# Nanobody edits against a CsgH-like protein

The target is a CsgH-like domain-containing protein from Methylorubrum.

Target sequence: MPADLPPPPLACSLSEHRAGMQVEILAEIRANSVQRGLYRLRVMKDGPSGRTQVSQQAAFSLEPGAVARMHRVSLSMERQARYRAVLIVEAGDQATYRCERSGPEAADPL

Starting nanobody, numbered sequentially along its chain: QVQLVESGGGLVQVGGSLRLSCVVSGSSFFDGDIGWYRQAPGKRREMVADIIFGIIIRYAGSVKGRFTISRDNAKKTSYLQMNNVKPEDTGVYYCRLASLWDYWGQGTQVTVSS

In silico complex, binder last:
Amino acid sequence: MPADLPPPPLACSLSEHRAGMQVEILAEIRANSVQRGLYRLRVMKDGPSGRTQVSQQAAFSLEPGAVARMHRVSLSMERQARYRAVLIVEAGDQATYRCERSGPEAADPL
Amino acid sequence: QVQLVESGGGLVQVGGSLRLSCVVSGSSFFDGDIGWYRQAPGKRREMVADIIFGIIIRYAGSVKGRFTISRDNAKKTSYLQMNNVKPEDTGVYYCRLASLWDYWGQGTQVTVSS
Repeated sequence: MPADLPPPPLACSLSEHRAGMQVEILAEIRANSVQRGLYRLRVMKDGPSGRTQVSQQAAFSLEPGAVARMHRVSLSMERQARYRAVLIVEAGDQATYRCERSGPEAADPL
Repeated sequence: QVQLVESGGGLVQVGGSLRLSCVVSGSSFFDGDIGWYRQAPGKRREMVADIIFGIIIRYAGSVKGRFTISRDNAKKTSYLQMNNVKPEDTGVYYCRLASLWDYWGQGTQVTVSS
């Protein structure tokens, strides 16, 4: 089977970066063709210091090879805190892409 | 405390219709994405339909045009309307609320007979 199937016309990703007690969530959309649509990002956090929800949405228009990067979401990740991020990308009327990430990935075992 | 209780499962003839209900107790109903999953014997649990962010509705390809998901916010209830059912729709149907955590109901059996 050929290993080089064409990449999808649009891909999304969520990444986590740690800085001490802070975790930054970065959402990206990469286009392999001209793509227009709407994205929605929801990040929920809960922990001993409280509950937080951050939502972002906007239209996007991308040329092939372009990457849209959303504003980073910074979360306090005190002990026992958890988050869940969901990104939905609606590309025109054709496809809905969903990316999800929960964490923190290396949560301290108790 | 979040509880999900499914109802409406049972025996249904091929080509028939059935409506499943999922009542969610607790305040988390509005904080999460509600969905329906199913599991046939010997198979993995699969997504059937969900409502994401309150407005984005998705369906598995195998049920598009036959099943409809909806919700009643006042009753904290999700519905799965199953029309034109087929033998491959047989399985246990689970309600899922995906907020910070995944919450699942106990499941309701749907059996499609000829």

However plausible, all structures and binding effects here are computed, not measured.

## CDR3 and the CDR2 edge

Binder Leu100 rests against target Met44, Asp46, Arg82 and Tyr83, and binder Trp101 against target Arg82. Would the Leu100Ile/Trp101Arg variant lose grip? No, its predicted grip stays about the same. Ile100 adds target Lys45 and Arg84, while Arg101 brings positive charge near Arg82, so the effects may cancel. The starting design remains the parent sequence, which changes only when a variant improves on it.

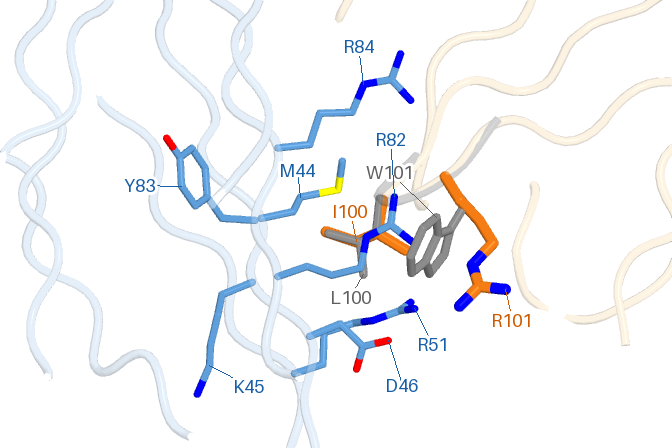
Leu100Ile/Trp101Arg near target Met44 and Arg82, with old side chains gray, new ones orange and target residues blue. Only one of the repeated predictions is pictured each time, with dashes for its possible hydrogen bonds; some don't hold up in repeat predictions, and the text doesn't count them.

Binder Ile56 touches target Ile88 and Glu90, while Leu100 occupies the target's Met44 patch. Does the binder bind better with Ile56Gln/Leu100Val? Yes, predicted binding is better, and both edits are kept. Gln56 touches target Ile88 and Thr96 and hydrogen-bonds to target Arg98, while Val100 holds the patch. Binder Asp33 and Asp50 gain salt bridges to target Arg84 and Arg98 respectively, though binder Asp102 loses its bridge. This rearranged network may help, but neither edit can be credited alone.

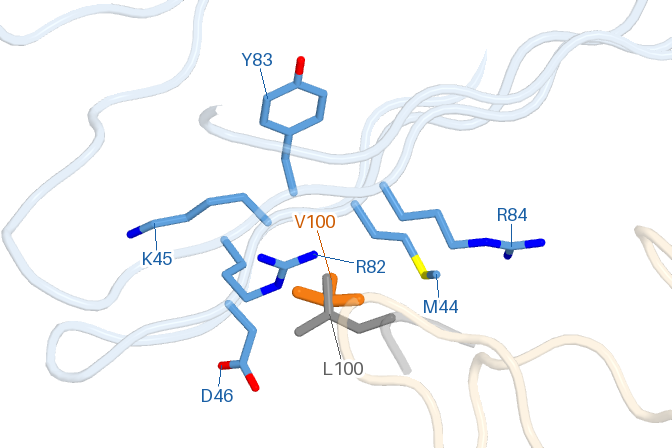
Leu100Val beside target Met44, Asp46 and Tyr83.

Binder Val100 nestles against target Met44, Lys45, Asp46, Arg82 and Tyr83. Will Val100Phe let the binder engage more strongly? No, predicted engagement is far weaker. No reliable pose emerges, perhaps because the ring is too bulky for this patch.

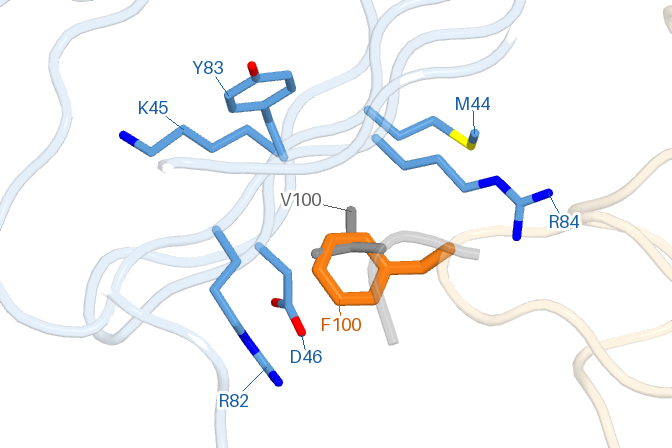
Val100Phe near target Met44, Arg82 and Tyr83.

## Around target Arg84 and Arg98

Binder Asp33 forms salt bridges with target Arg42 and Arg84, and binder Asp50 with target Arg98. Would Asp33Met/Asp50Ser loosen the grip? Yes, the predicted grip loosens greatly, with no dependable pose. Removing two acids that face arginines probably costs important attraction.

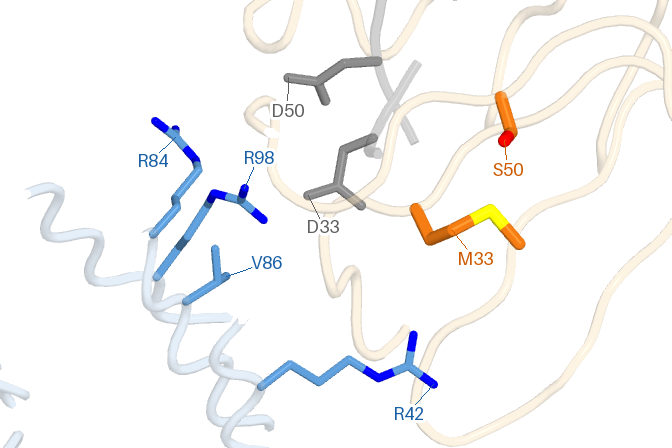
Asp33Met/Asp50Ser near target Arg42, Arg84 and Arg98.

Binder Asp50 pairs with target Arg98, while binder Ser99 grazes target Met44 and Arg84. Is binding better with Asp50Glu/Ser99Asn? No, it is predicted to be far worse, and the binder cannot be placed reliably. The charge is preserved, so the larger side chains may fit poorly, though either edit could be responsible.

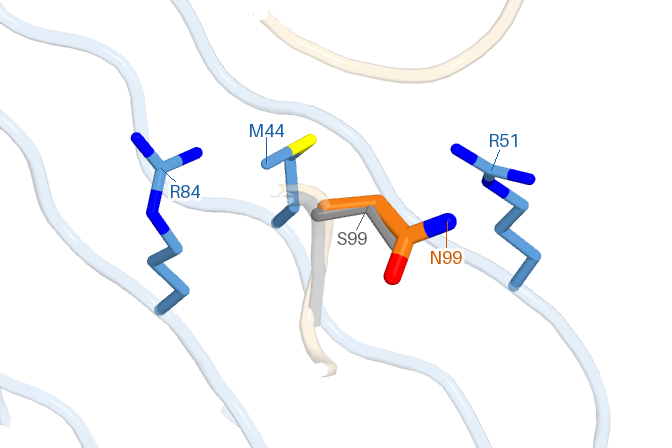
Ser99Asn near target Met44, Arg51 and Arg84.

Binder Ala98 makes a backbone hydrogen bond to target Arg84. Will Ala98Arg strengthen engagement? Yes, modelled engagement is stronger, and the edit joins the parent sequence. The new arginine keeps that bond and forms a salt bridge with target Glu100, which apparently outweighs repulsion from the target's own Arg84 and Arg98.

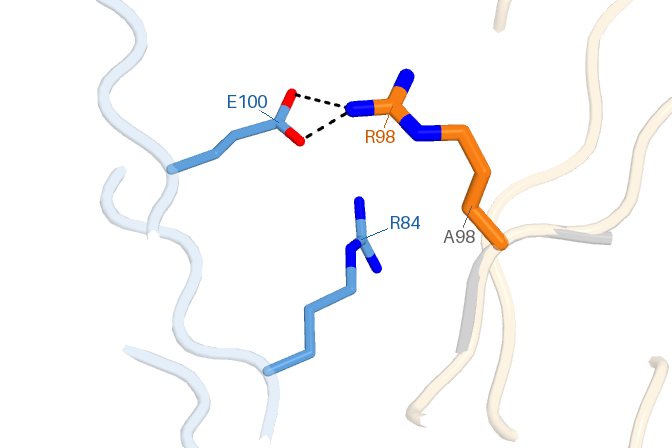
Ala98Arg beside target Arg84 and Glu100.

## The nonpolar patches and CDR1

Binder Ile52, in CDR2, lies against target Ile88 and Arg98. Would the Ile52Val variant lose grip? No, its computed grip is about the same, and Ile52 stays. Valine keeps both contacts and adds target Val86, suggesting that a smaller branched hydrophobic residue serves equally well.

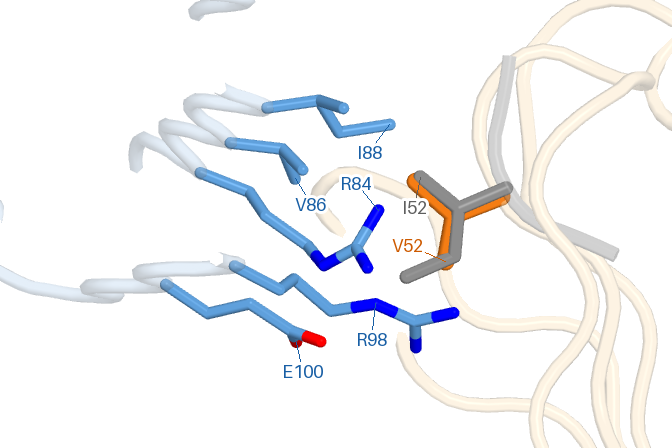
Ile52Val beside target Val86, Ile88 and Arg98.

Binder Asp31 touches target Met44 and pairs with target Arg51, while binder Arg98 pairs with target Glu100. Does Asp31Ile/Arg98Phe bind better? No, predicted binding is worse. Ile31 leans on target Arg51, and Phe98 on target Arg84, retaining the backbone bond. Nonpolar contact seems a poor exchange for two salt bridges, though their separate worth is unknown.

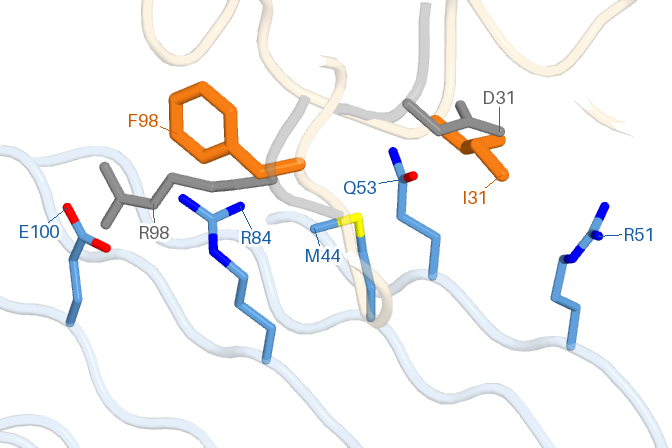
Asp31Ile/Arg98Phe near target Arg51, Arg84 and Glu100.

Binder Phe53 spreads across target Arg40, Arg42, Val86 and Ile88, while binder Ser99 just brushes target Arg84. Will Phe53Leu/Ser99Met engage more strongly? No, it is expected to engage less strongly. Leu53 loses Arg40, Met99 makes only glancing contacts, and binder Asp31, Asp33 and Asp50 each lose a salt bridge. The ring may help seat the binder, but Met99 could also disturb the fit.

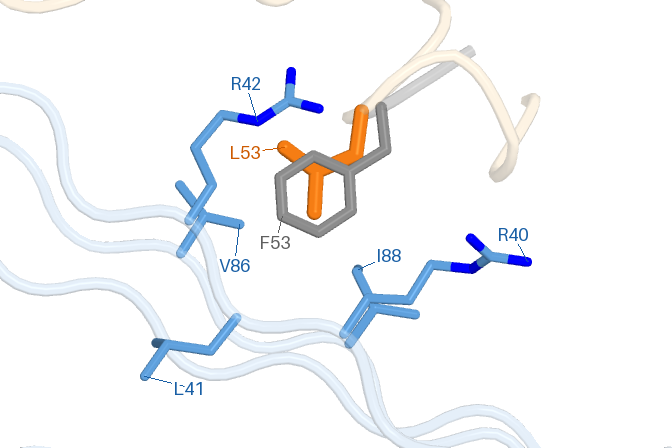
Phe53Leu beside target Arg40, Arg42, Val86 and Ile88.

Binder Asp31 pairs with target Arg51, and binder Ile52 meets target Ile88 and Arg98. Would Asp31Ser/Ile52Thr lose grip? Yes, its predicted grip loosens sharply. Ser31 hydrogen-bonds to Arg51, while Thr52 keeps both contacts and adds a hydrogen bond to target Arg98. The lost charge, the new polarity beside Ile88, or both may be to blame.

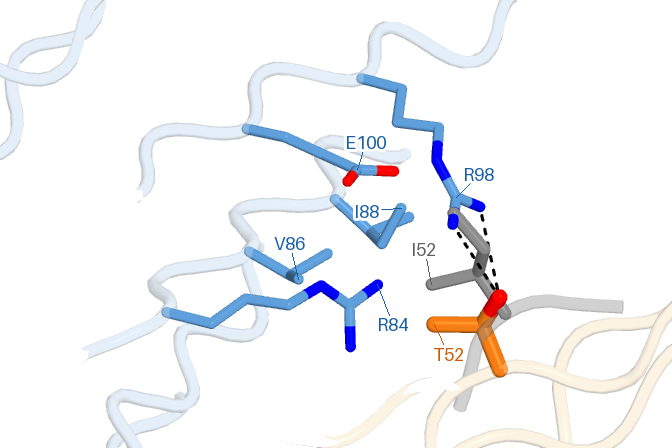
Ile52Thr near target Val86, Ile88 and Arg98.

Does the binder bind better with Ile52Gln alone, at that same contact with target Ile88 and Arg98? No, computed binding is far worse. Gln52 hydrogen-bonds to target Arg98 but leaves Ile88. Binder Asp50 loses its salt bridge, and binder Phe53 and Gln56 each lose a contact. A nonpolar residue at 52 probably supports the surrounding CDR2 contacts.

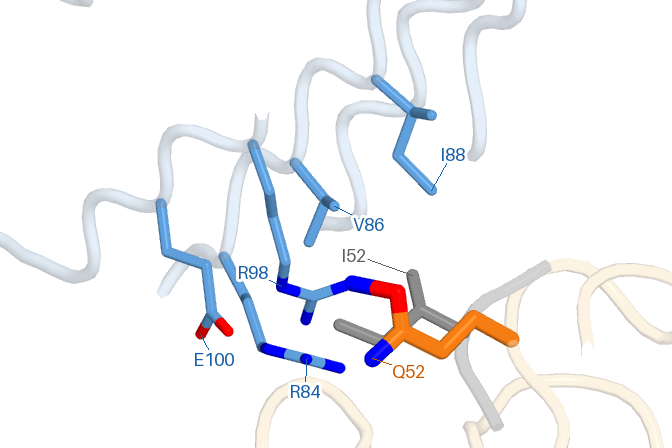
Ile52Gln near target Val86, Ile88 and Arg98.

Binder Val100 sits in the patch that includes target Met44, Asp46 and Tyr83. Will Val100Glu let it engage more strongly? No, predicted engagement is far weaker, with no trustworthy pose. Burying a negative charge near Asp46 is a plausible cause, despite the basic residues nearby.

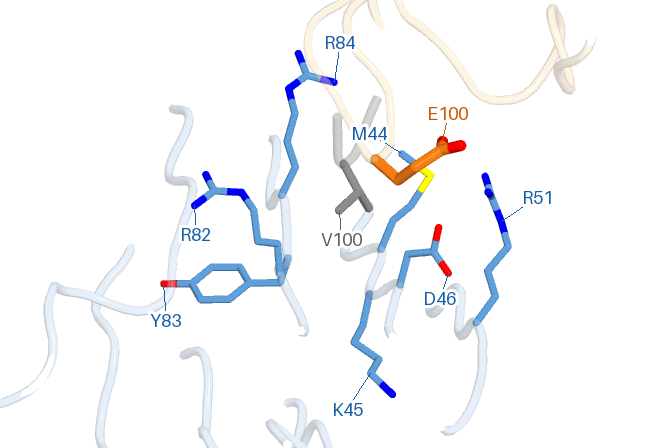
Val100Glu laid onto the parent's pose, near target Met44, Asp46 and Arg82.

## CDR2 and the facing arginines

Binder Ile55 skims target Arg40, and binder Arg58 lies against the similarly charged target Arg98. Would Ile55Thr/Arg58Tyr loosen the grip? Yes, the modelled grip loosens. Thr55 still only skims Arg40, while Tyr58 contacts target Ile88, Thr96 and Arg98. Binder Ile52 loses Ile88 and binder Gln56 loses Thr96, so tyrosine may displace its neighbors, although its effect is not isolated.

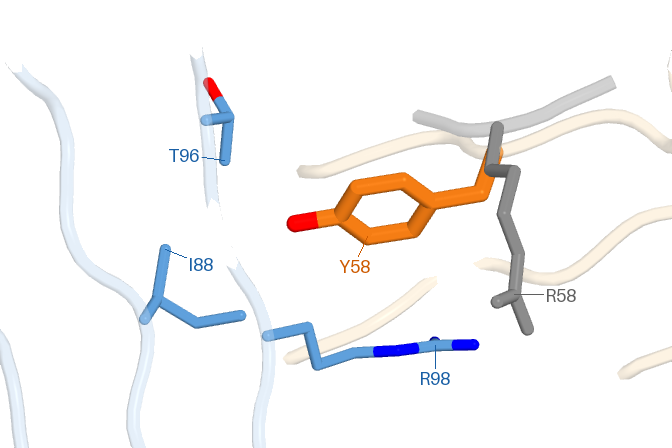
Arg58Tyr beside target Ile88, Thr96 and Arg98.

Binder Ile55 hardly reaches target Arg40 in the parent sequence. Is binding better with Ile55Asp? Yes, predicted binding is better, and the edit is carried forward. Asp55 forms a salt bridge with Arg40, and binder Phe53 gains contact with target Leu41. Turning a marginal contact into a charge pair likely explains the gain.

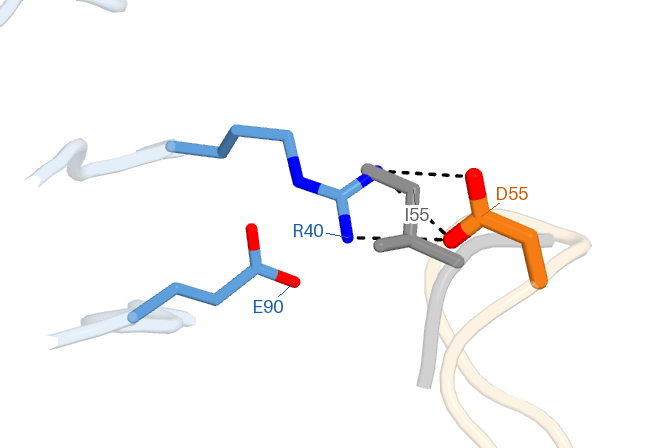
Ile55Asp near target Arg40 and Glu90.

Binder Asp50 pairs with target Arg98. Will Asp50Ser alone strengthen engagement? No, predicted engagement is weaker. Serine makes no lasting target contact, suggesting that this salt bridge matters even when binder Asp33 is intact.

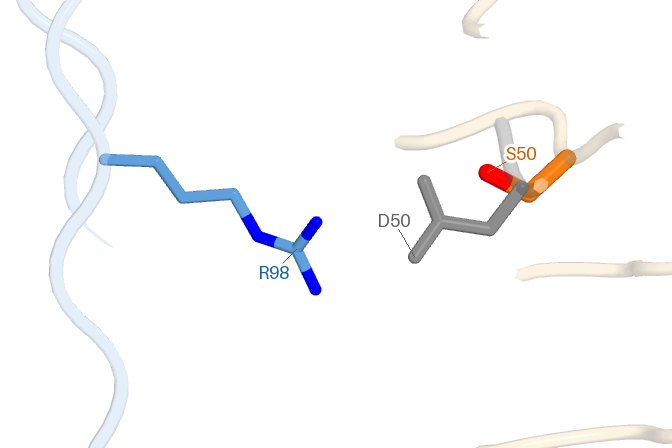
Asp50Ser near target Arg98.

## The CDR1 rim and the CDR2 center

Binder Gly32 has no stable contact with the target. Would the Gly32Ser variant lose grip? No, its expected grip is about the same, and Gly32 stays. Serine also finds no steady partner, which may explain the tolerance, although binder Arg98 gains packing against target Arg84.

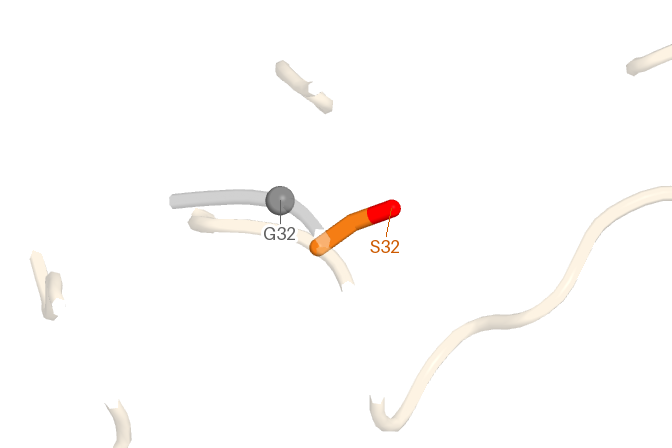
Gly32Ser, with no target residue close enough to draw.

Binder Ser28 also lacks a steady target partner. Does Ser28Thr bind better? No, predicted binding is about the same, and the edit is not kept. Threonine merely grazes target Arg51, probably too lightly to matter.

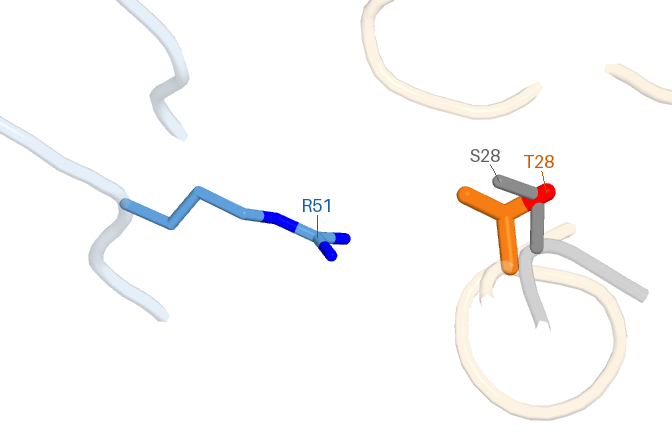
Ser28Thr near target Arg51.

Binder Phe53 now covers target Arg40, Leu41, Arg42, Val86 and Ile88. Will Phe53Glu let the binder engage more strongly? No, modelled engagement is far weaker. Glu53 forms a salt bridge with Arg42 but abandons the other four residues, and target Arg98 switches from binder Asp50 to Asp33. One charge pair apparently cannot replace the ring's broad coverage.

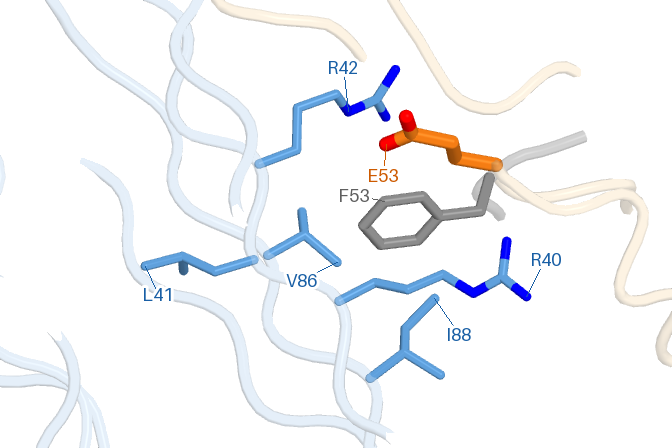
Phe53Glu near target Arg40, Leu41, Arg42, Val86 and Ile88.

## The whole interface

The best design carries Ile55Asp/Ile56Gln/Ala98Arg/Leu100Val. It is predicted to bind far better than the start, with moderate confidence in the modelled interface.

Final sequence: QVQLVESGGGLVQVGGSLRLSCVVSGSSFFDGDIGWYRQAPGKRREMVADIIFGDQIRYAGSVKGRFTISRDNAKKTSYLQMNNVKPEDTGVYYCRLRSVWDYWGQGTQVTVSS

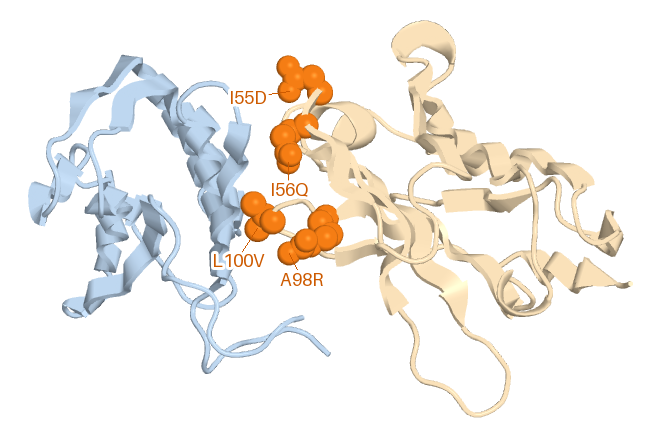
The final complex, with the target pale blue, the binder pale orange and changed side chains as orange spheres.

The predictions favor acids facing the target's arginines: binder Asp31 with Arg51, Asp33 with Arg42 and Arg84, Asp50 with Arg98, and Asp55 with Arg40. Single edits support Asp50 and Asp55, whereas the evidence for the other two comes from paired edits. An arginine at binder position 98, reaching target Glu100, is also favored. Binder Gln56 supplies hydrogen bonds, though its own contribution is not isolated.

Among these charges, the predictions favor nonpolar binder side chains: isoleucine or valine at 52, phenylalanine at 53, and an aliphatic residue such as valine at 100. They argue against removing the paired acids, making 52 polar, putting glutamate at 53 or 100, or putting phenylalanine at 100. Small edits at 28 and 32 change little. New salt bridges appear to help where the old side chain contributes little, but not where they cost broad packing.